A glutamate sits at the heart of this site, on a loop where acidic and greasy residues alternate: isoleucine, aspartate, isoleucine, glutamate. A binder that settles here has to satisfy that negative charge while also finding a use for the hydrophobic neighbors. The loop belongs to a DUF6948 domain-containing protein from Alphaproteobacteria, and the binder is a nanobody, a single antibody domain that reaches its target mainly through three loops, CDR1, CDR2 and CDR3.

Target sequence: MTEQTQTTHPEVGKYCIIRTYSAGVHAGTVAQVSADWHQVTLNASRRIWRWEGAFTLSAVSQTGIDIETSRVAVVVPVIYLNDVIEIIPTTSQARATIEAAHG

Starting nanobody: EVQLQESGGGLVQAGGSLRLSCAASGSLSGAYLMGWYRQAPGKQREVVAVISSSGSAYYVDSVKGRFTISRDNAKNTVYLQMNSLKPEDTAVYYCNVLWKTPSGSSEWGKGTLVTVSS

Here is the predicted structure of the unmutated complex.
């Protein structure tokens, strides 16, 4: 089957950090990505208000955040994000730090 | 360099229990987050349970109420008590220790297989 004209976004089903233009940074399991990649639906999403323990989102995606000092919002079952500019898959340990952080 | 060795895996009937151990070859002083991850065939490695240096524990929803993570600092060991096991818990279980060093380094064990038969 040729898939060159119709593809599911490769990150659907994966836990990712999502950076938006003006709605902050979020992490959750990607449920859907629009064809133009600007809209993302996340399941079990948490907004990361402040991350400590890593300087950049690239580092956060690999090694996670400081659970004790970072500020991560309570989980929401689903969020619909607009104006997405980055979709960054995480390692499983980075995911664990984001999920374990206090709300 | 600290090395991690998992043990306690095996074959168990649904409803049964297993206790996994992760022994470190050296001090876990400076470890920030430690815990258990699992990977079933054809799937990505996922978090199961983690415990912070302060003793706060986090569990993925599918294991809450059934699994308990604990640590024994004197023995440099992390445990996972797994009760009420289900076939969907079948996976290779890996121990991970995340260090709060400047590099943010982590260490993985080699894994222990848990098979839950119906």
């Amino acid at each position: 089957m040729t898939e060159q004209t119709q593809t599911t976004h490769p990150e659907v089903g994966k836990y990712c950090i999502i950076r938006t233009y003006s709605a902050g940074v979020h992490a959750g399991t990607v449920a859907q990505v629009s064809a133009d990649w600007h809209q993302v639906t996340l399941n079990a999403s948490r907004r990361i208000w402040r991350w400590e323990g890593a300087f950049t989102l690239s580092a956060v995606s690999q090694t996670g955040i400081d659970i004790e000092t970072s500020r991560v919002a309570v989980v929401v079952p689903v969020i619909y994000l607009n104006d997405v500019i980055e979709i960054i898959p995480t390692t499983s340990q980075a995911r664990a730090t984001i999920e374990a952080a206090h709300g | 360099e600290v090395q991690l060795q998992e043990s306690g895996g095996g074959l168990v009937q649904a409803g049964g229990s297993l206790r996994l151990s992760c022994a470190a070859s050296g001090s876990l002083s400076g470890a920030y987050l430690m815990g258990w991850y699992r990977q079933a065939p054809g799937k990505q490695r996922e978090v199961v349970a983690v415990i912070s240096s302060s003793g706060s524990a986090y569990y993925v929803d599918s294991v809450k109420g059934r699994f308990t993570i604990s640590r024994d600092n004197a023995k440099n060991t992390v445990y996972l008590q797994m009760n009420s096991l289900k076939p969907e818990d079948t996976a290779v279980y890996y121990c991970n220790v995340l260090w709060k060093t400047p590099s943010g380094s982590s260490e993985w064990g080699k894994g222990t297989l848990v098979t839950v038969s119906s």

Residues are counted sequentially along each chain, not by an antibody numbering scheme. The structures were computed, and each change in binding reflects how a structure prediction model scored that mutant's interface; nothing was measured, so whether any of these designs binds is unknown.

The glutamate is E68 of the target, and the loop before it runs I65, D66, I67. Helical residues, including Q93, A96 and A100, form another part of the site. In the starting model, the binder's S54 hydrogen-bonded to E68, its K100 formed a salt bridge with D66, and its Y37 lay against Q93 and A96. Each mutant below was built on the best design so far, the incumbent.

The first mutant carried L33N in CDR1, S54A in CDR2 and L98G in CDR3. L33 had only grazed the target's I67, A96 and T97, S54 had hydrogen-bonded to E68, and L98 had brushed T63 and T97. Predicted affinity was higher, and this mutant became the incumbent. The whole pose shifted. N33's side chain now hydrogen-bonded to the backbone of I65 and I67, A54 rested against E68, and G98 held no steady contact. The new polar contacts at N33 may have helped, but three mutations arrived together and none can be credited alone.

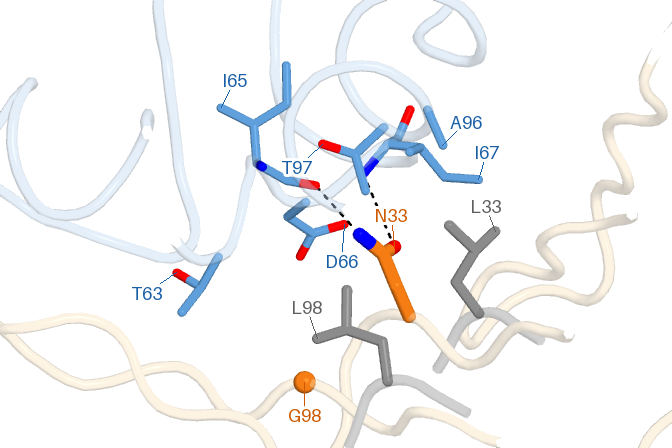
L33N and L98G near the target's I65, I67, A96 and T97, with the old side chains in gray, the new ones in orange and the target's residues in blue. Each close-up shows one of several predicted models, with close polar atoms joined by dashes; the description keeps to bonds found in a majority of the models.

Next came G104L and S106T, both in CDR3. G104 had lightly touched the target's A54 and T63, while the side chain of S106 had hydrogen-bonded to Q93. Predicted affinity fell sharply, and the incumbent stayed. The model did not settle on a pose that could be trusted, so no new contacts can be read. One possible reason is that leucine brought too much bulk to a spot where glycine had fitted closely, though S106T may have contributed.

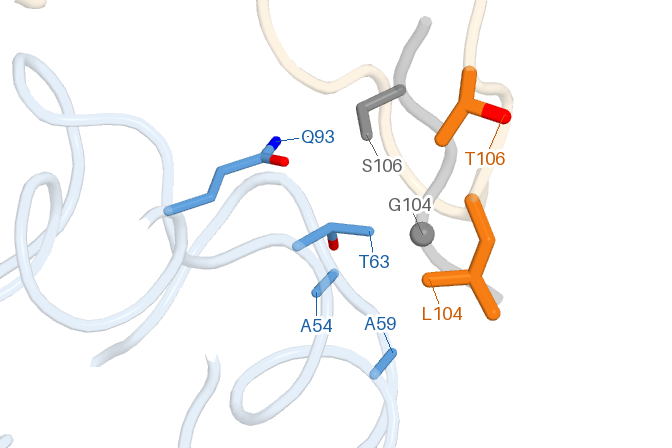
G104L and S106T, with the target's A54, A59, T63 and Q93.

S52G was a single mutation in CDR2. S52 had packed against the target's I67 and hydrogen-bonded to E68, so the change removed a side chain that was in use. Even so, the mutant came out ahead in the prediction and replaced the incumbent. G52 itself only skimmed I67 and E68, but the backbone of binder residues A54, G55 and S56 now hydrogen-bonded to E68. Losing the side chain probably let the loop come closer to the glutamate, trading one polar contact for several.

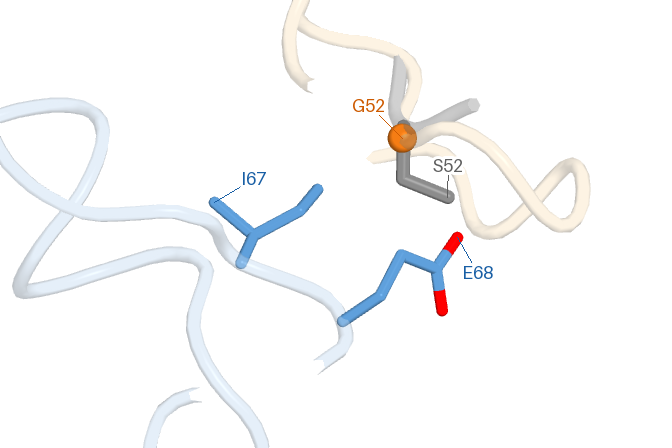
S52G beside the target's I67 and E68.

Another mutant paired A54S in CDR2 with S105Y in CDR3. The binder's A54 had packed on E68 and hydrogen-bonded to it through its backbone; S105 had merely brushed T63. Predicted affinity rose, and the pair was carried forward. S54 kept the backbone hydrogen bond and added one from its side chain, S53 also hydrogen-bonded to E68, and Y105 touched T63 no more firmly than the serine had. Extra polar contact with a charged residue is a plausible source of the gain, although the two mutations were not separated.

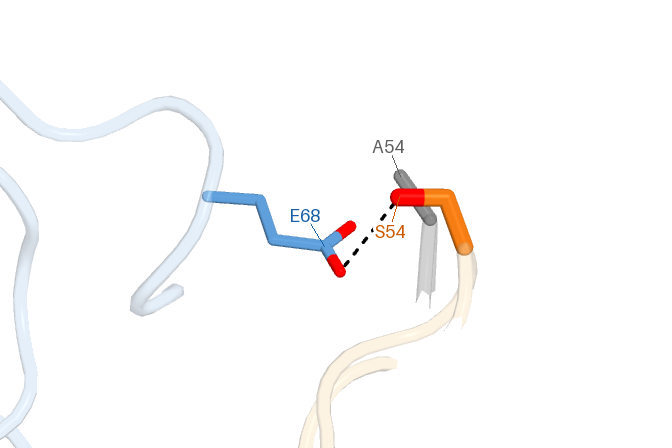
A54S facing the target's E68.

V50G, S54L and P102R were then combined. V50, in CDR2, had packed on I67; S54 had hydrogen-bonded to E68 through both backbone and side chain; P102, in CDR3, had packed on F55 and shared a backbone-to-backbone hydrogen bond with it. The mutant came out far behind in the prediction, leaving the incumbent in place. G50 and R102 held no steady contact, and L54 kept only its backbone hydrogen bond and some packing on E68. Elsewhere, Y37 lost A96 and W108 lost Q93. The likely cause is the loss of hydrophobic and polar contacts together, with no way to apportion the blame.

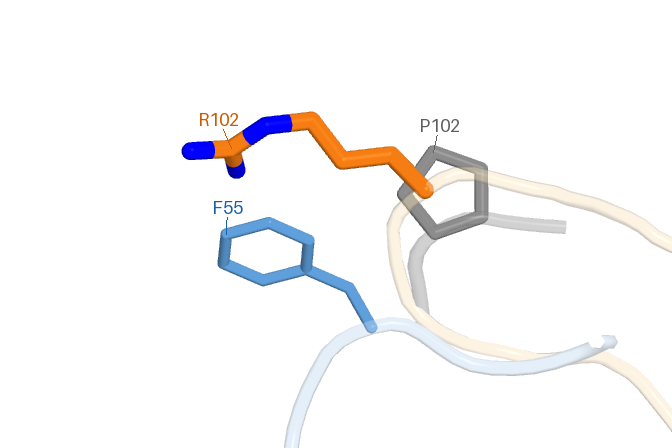
P102R near the target's F55.

Two glycines changed in the mutant with G55N in CDR2 and G104S in CDR3. G55 had barely met E68, and G104 had lightly touched the target's A54, A59 and T63. Predicted affinity was much lower, and the incumbent held. This happened even though N55 gained a backbone hydrogen bond to E68. In CDR3, S104 touched nothing steadily, K100 no longer packed on G53, and the backbone hydrogen bonds from T101 to G53 and from P102 to F55 disappeared. That loosened CDR3 may explain the drop, but which mutation caused it is unclear.

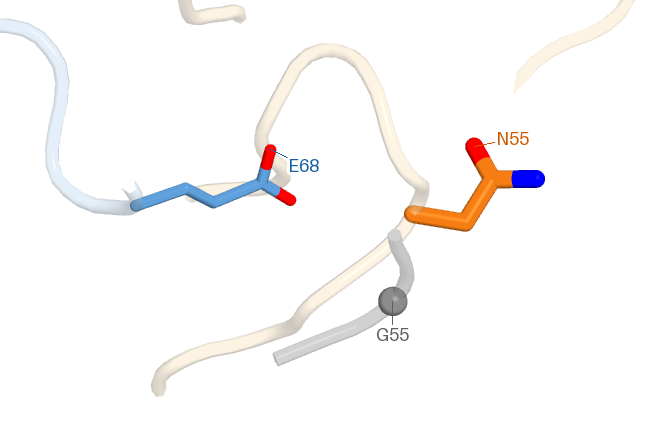
G55N beside the target's E68.

K100N and T101Y altered neighboring CDR3 residues. K100 had formed salt bridges with the target's E52 and D66 and packed on G53 and D66, while T101 had shared a backbone-to-backbone hydrogen bond with G53. The prediction placed this mutant behind the incumbent, which was kept. N100 hydrogen-bonded to the backbone of G53 but left both acids unpaired, and Y101 made no steady contact. Losing a positive charge opposite two negative ones is a reasonable explanation, with T101Y possibly adding to the harm.

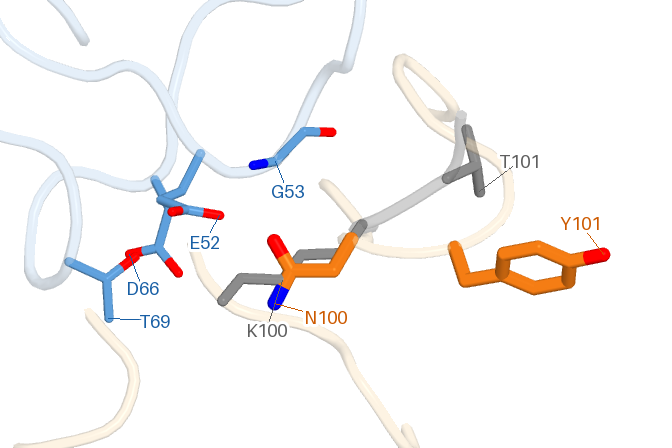
K100N and T101Y near the target's E52, G53, D66 and T69.

N33M tested CDR1 on its own. N33 had packed on I67, and its side chain had hydrogen-bonded to the backbone of I65 and I67. Predicted affinity fell, so N33 remained. M33 packed on T97 instead, and although Y32 picked up hydrogen bonds at T63, both N96 and S106 lost theirs to Q93. Methionine has a nonpolar side chain that could not replace the asparagine's hydrogen bonds, which probably accounts for at least part of the loss.

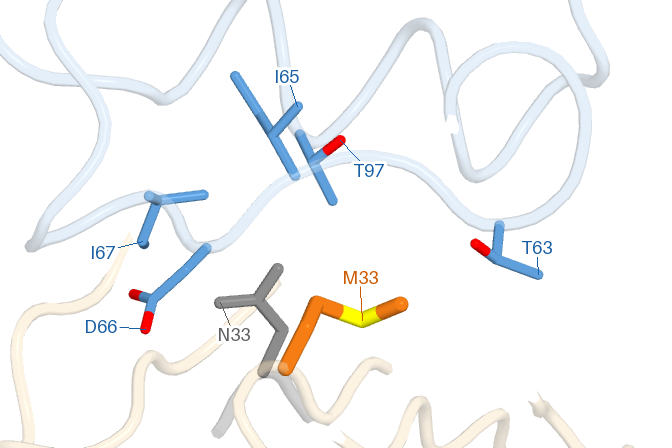
N33M with the target's T63, I65, D66, I67 and T97.

G52R put a long, positively charged side chain where G52 had only grazed I67 and E68. On charge alone, arginine near a glutamate sounds attractive. Yet predicted affinity dropped steeply, and the incumbent was unchanged. No dependable pose emerged, so the new contacts are unknown. Size is the likelier problem: this part of CDR2 sat close to the target and probably had little room for a long side chain.

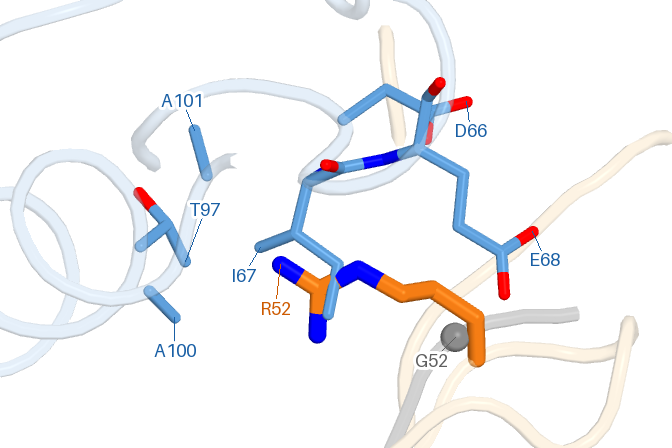
G52R laid onto the earlier design's pose, near the target's D66, I67, E68 and A100.

The following mutant joined G55S in CDR2 to Y105F in CDR3. G55 had made slight contact with E68, and Y105 slight contact with T63. It came out behind in the prediction and was not carried forward. S55 gained a backbone hydrogen bond to E68, while F105 brushed T63 much as the tyrosine had. The listed contacts therefore do not explain the loss.

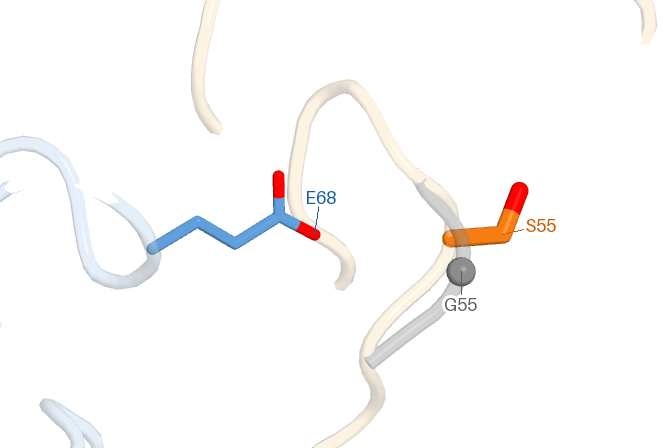
G55S beside the target's E68.

S53T, again in CDR2, made a small change: threonine keeps serine's hydroxyl and adds a methyl group. S53 had hydrogen-bonded to E68 through both its backbone and its side chain. Predicted affinity was lower, and S53 stayed. T53 kept both hydrogen bonds, so the contacts give no reason for the loss; the added methyl may have fitted poorly, but that is only a guess.

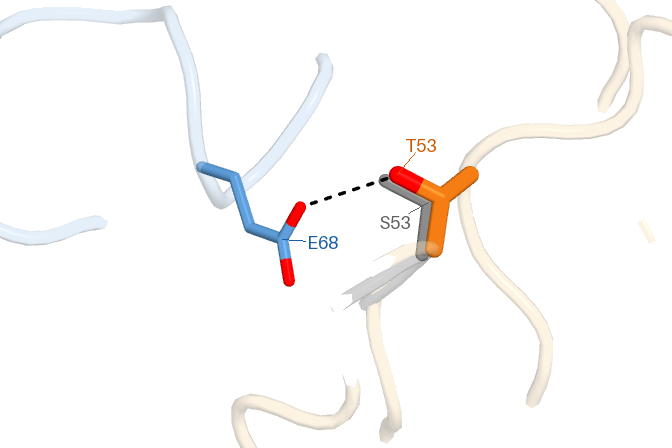
S53T facing the target's E68.

G52L returned to the glycine that lay lightly against I67 and E68, this time with an uncharged, greasy side chain. Predicted affinity again fell by a large margin, and the incumbent stood. The model gave no reliable pose here either. Since arginine and leucine differ in charge but are both far larger than glycine, bulk is the simplest shared explanation.

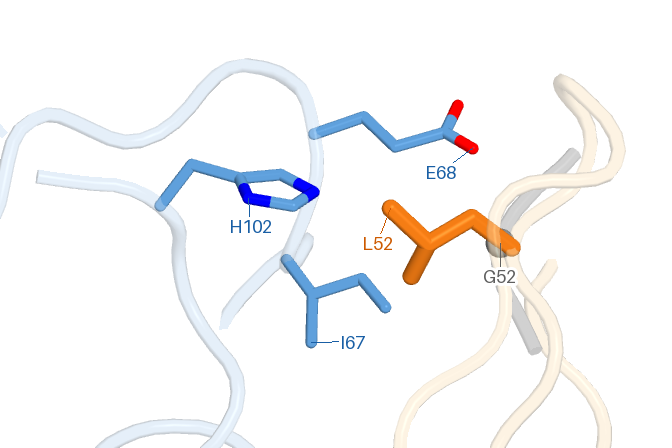
G52L laid onto the earlier design's pose, near the target's I67, E68 and H102.

V50F, Y58M and P102M were made together. V50 had packed on I67, Y58 on A100, and P102 on F55, with its backbone hydrogen bond as well. This mutant fell far behind in the prediction and was dropped. F50 moved its packing to A96 and T97, M58 still met A100, and M102 still packed on F55 but without the backbone hydrogen bond. Y37 also lost A96. The larger ring at position 50 may have disturbed the fit, though three mutations share the result.

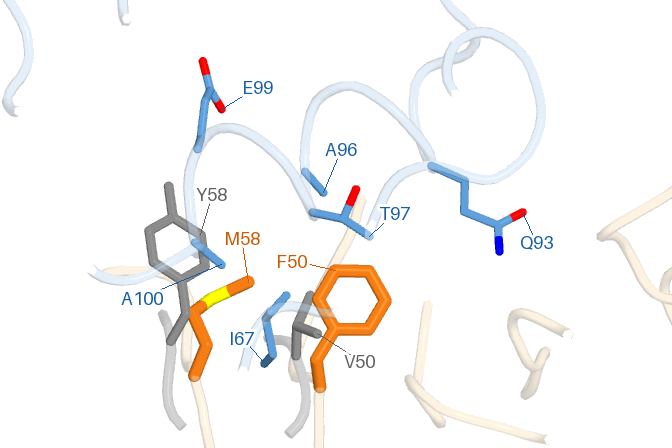
V50F and Y58M near the target's I67, A96, T97, E99 and A100.

V50W changed position 50 alone, exchanging the valine that packed on I67 for the largest natural side chain. Predicted affinity was far lower, and V50 remained. No trustworthy pose was found. Tryptophan is hydrophobic too, so its size, not its polarity, is the probable reason.

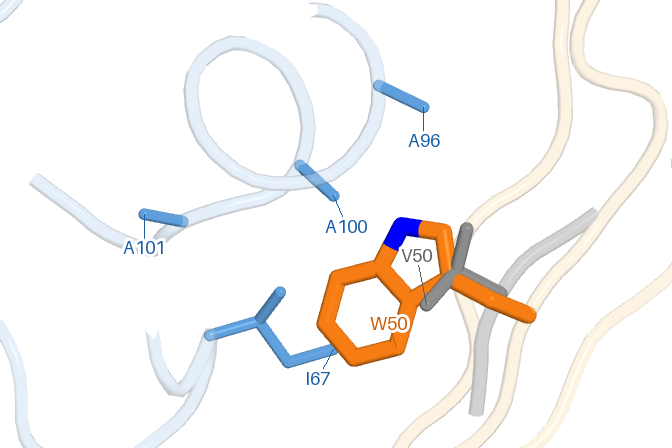
V50W laid onto the earlier design's pose, near the target's I67, A96, A100 and A101.

Y32Q in CDR1 and S53N in CDR2 came as a pair. Y32 had packed on the target's G53, I65 and D66, and S53 had hydrogen-bonded to E68 through backbone and side chain. Predicted affinity climbed, and this mutant became the new incumbent. It did so with fewer contacts: Q32 packed only on D66, N53 kept just its backbone hydrogen bond to E68, and T101 lost its own to G53. The contacts do not account for the gain, nor do they show which mutation mattered.

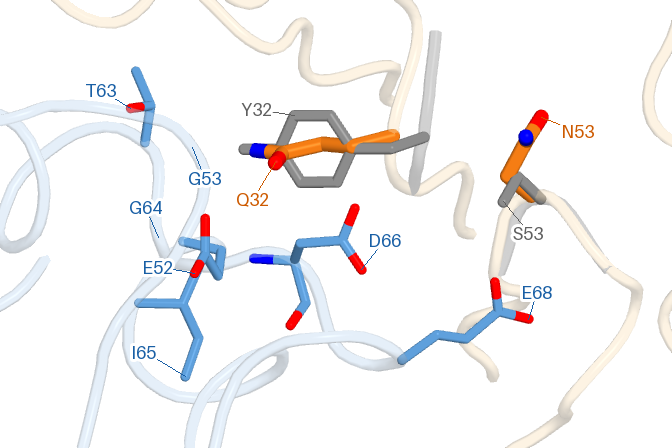
Y32Q and S53N with the target's G53, I65, D66 and E68.

S103G removed a small CDR3 side chain that had barely reached the target's A54 and A59. Predicted affinity was essentially unchanged, and the incumbent was retained. G103 skimmed the same two residues, which fits a position whose side chain contributed little.

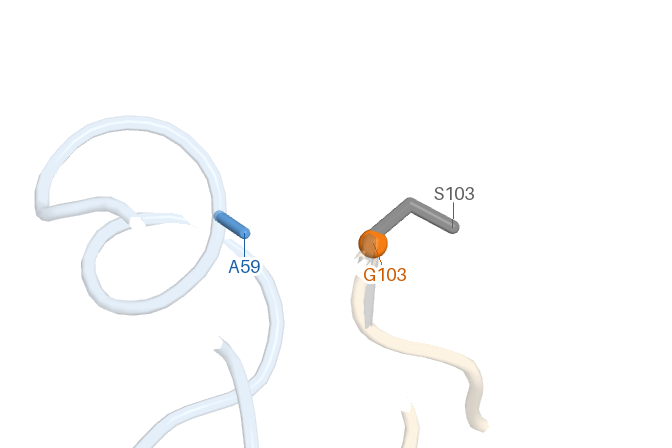
S103G near the target's A59.

V50I, G98Y and S106H were combined in another mutant. V50 had packed on I67, G98 had lightly touched Q93, and S106 had packed on T63 and hydrogen-bonded to Q93. The prediction ranked it behind the incumbent, which stayed. Yet contacts multiplied: I50 reached I67, A96, T97 and A100, Y98 packed along G53, T63, G64 and I65, and H106 hydrogen-bonded to the backbone of T63. Against that, N96 lost its contacts with Q93. The added contacts evidently did not pay, and the contact list does not show why.

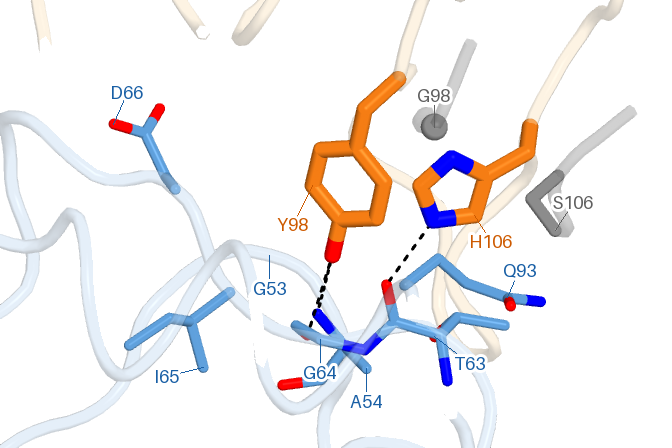
G98Y and S106H near the target's G53, T63, G64, I65 and Q93.

The best design overall was therefore the mutant that brought in Y32Q and S53N, on top of the earlier L33N, S52G, L98G and S105Y, with S54 back to its original serine. Its predicted affinity was far higher than the starting design's, and its modelled interface was confident.

Best design: EVQLQESGGGLVQAGGSLRLSCAASGSLSGAQNMGWYRQAPGKQREVVAVIGNSGSAYYVDSVKGRFTISRDNAKNTVYLQMNSLKPEDTAVYYCNVGWKTPSGYSEWGKGTLVTVSS

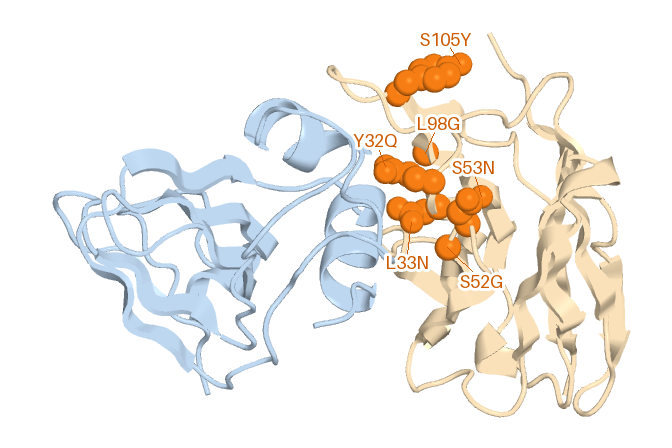
The whole complex, target in pale blue and binder in pale orange, with side chains that differ from the start shown as orange spheres.

What did the predictions favor against this target? Around E68, they favored a small, polar CDR2. In the best model, the backbone of residues 53 to 56 hydrogen-bonded to the glutamate, helped by the side chains of S54 and S56. Position 52 gave the clearest lesson: glycine was favored over serine, and both arginine and leucine were heavily penalized. At 53, threonine was disfavored, while asparagine was accepted alongside Y32Q.

Beside that loop, position 33 suited a polar side chain able to hydrogen-bond to the backbone of I65 and I67; asparagine was favored over methionine. Position 50 suited valine, a modest hydrophobic side chain against I67. Tryptophan was strongly disfavored on its own, while glycine, phenylalanine and isoleucine appeared only in losing combinations.

Along the helices, Y37 and V47 packed on A96, Y58 on E99 and A100, and N96, S106 and W108 met Q93. In CDR3, a positive charge at 100 suited the nearby acids, and P102 held F55; replacements at both lost, but always in company. G104 is also best left alone, with the same caution, whereas position 103 looked tolerant of glycine.

Above all, the predictions warned against filling tight spots with bulk, and against counting contacts as if more were always better.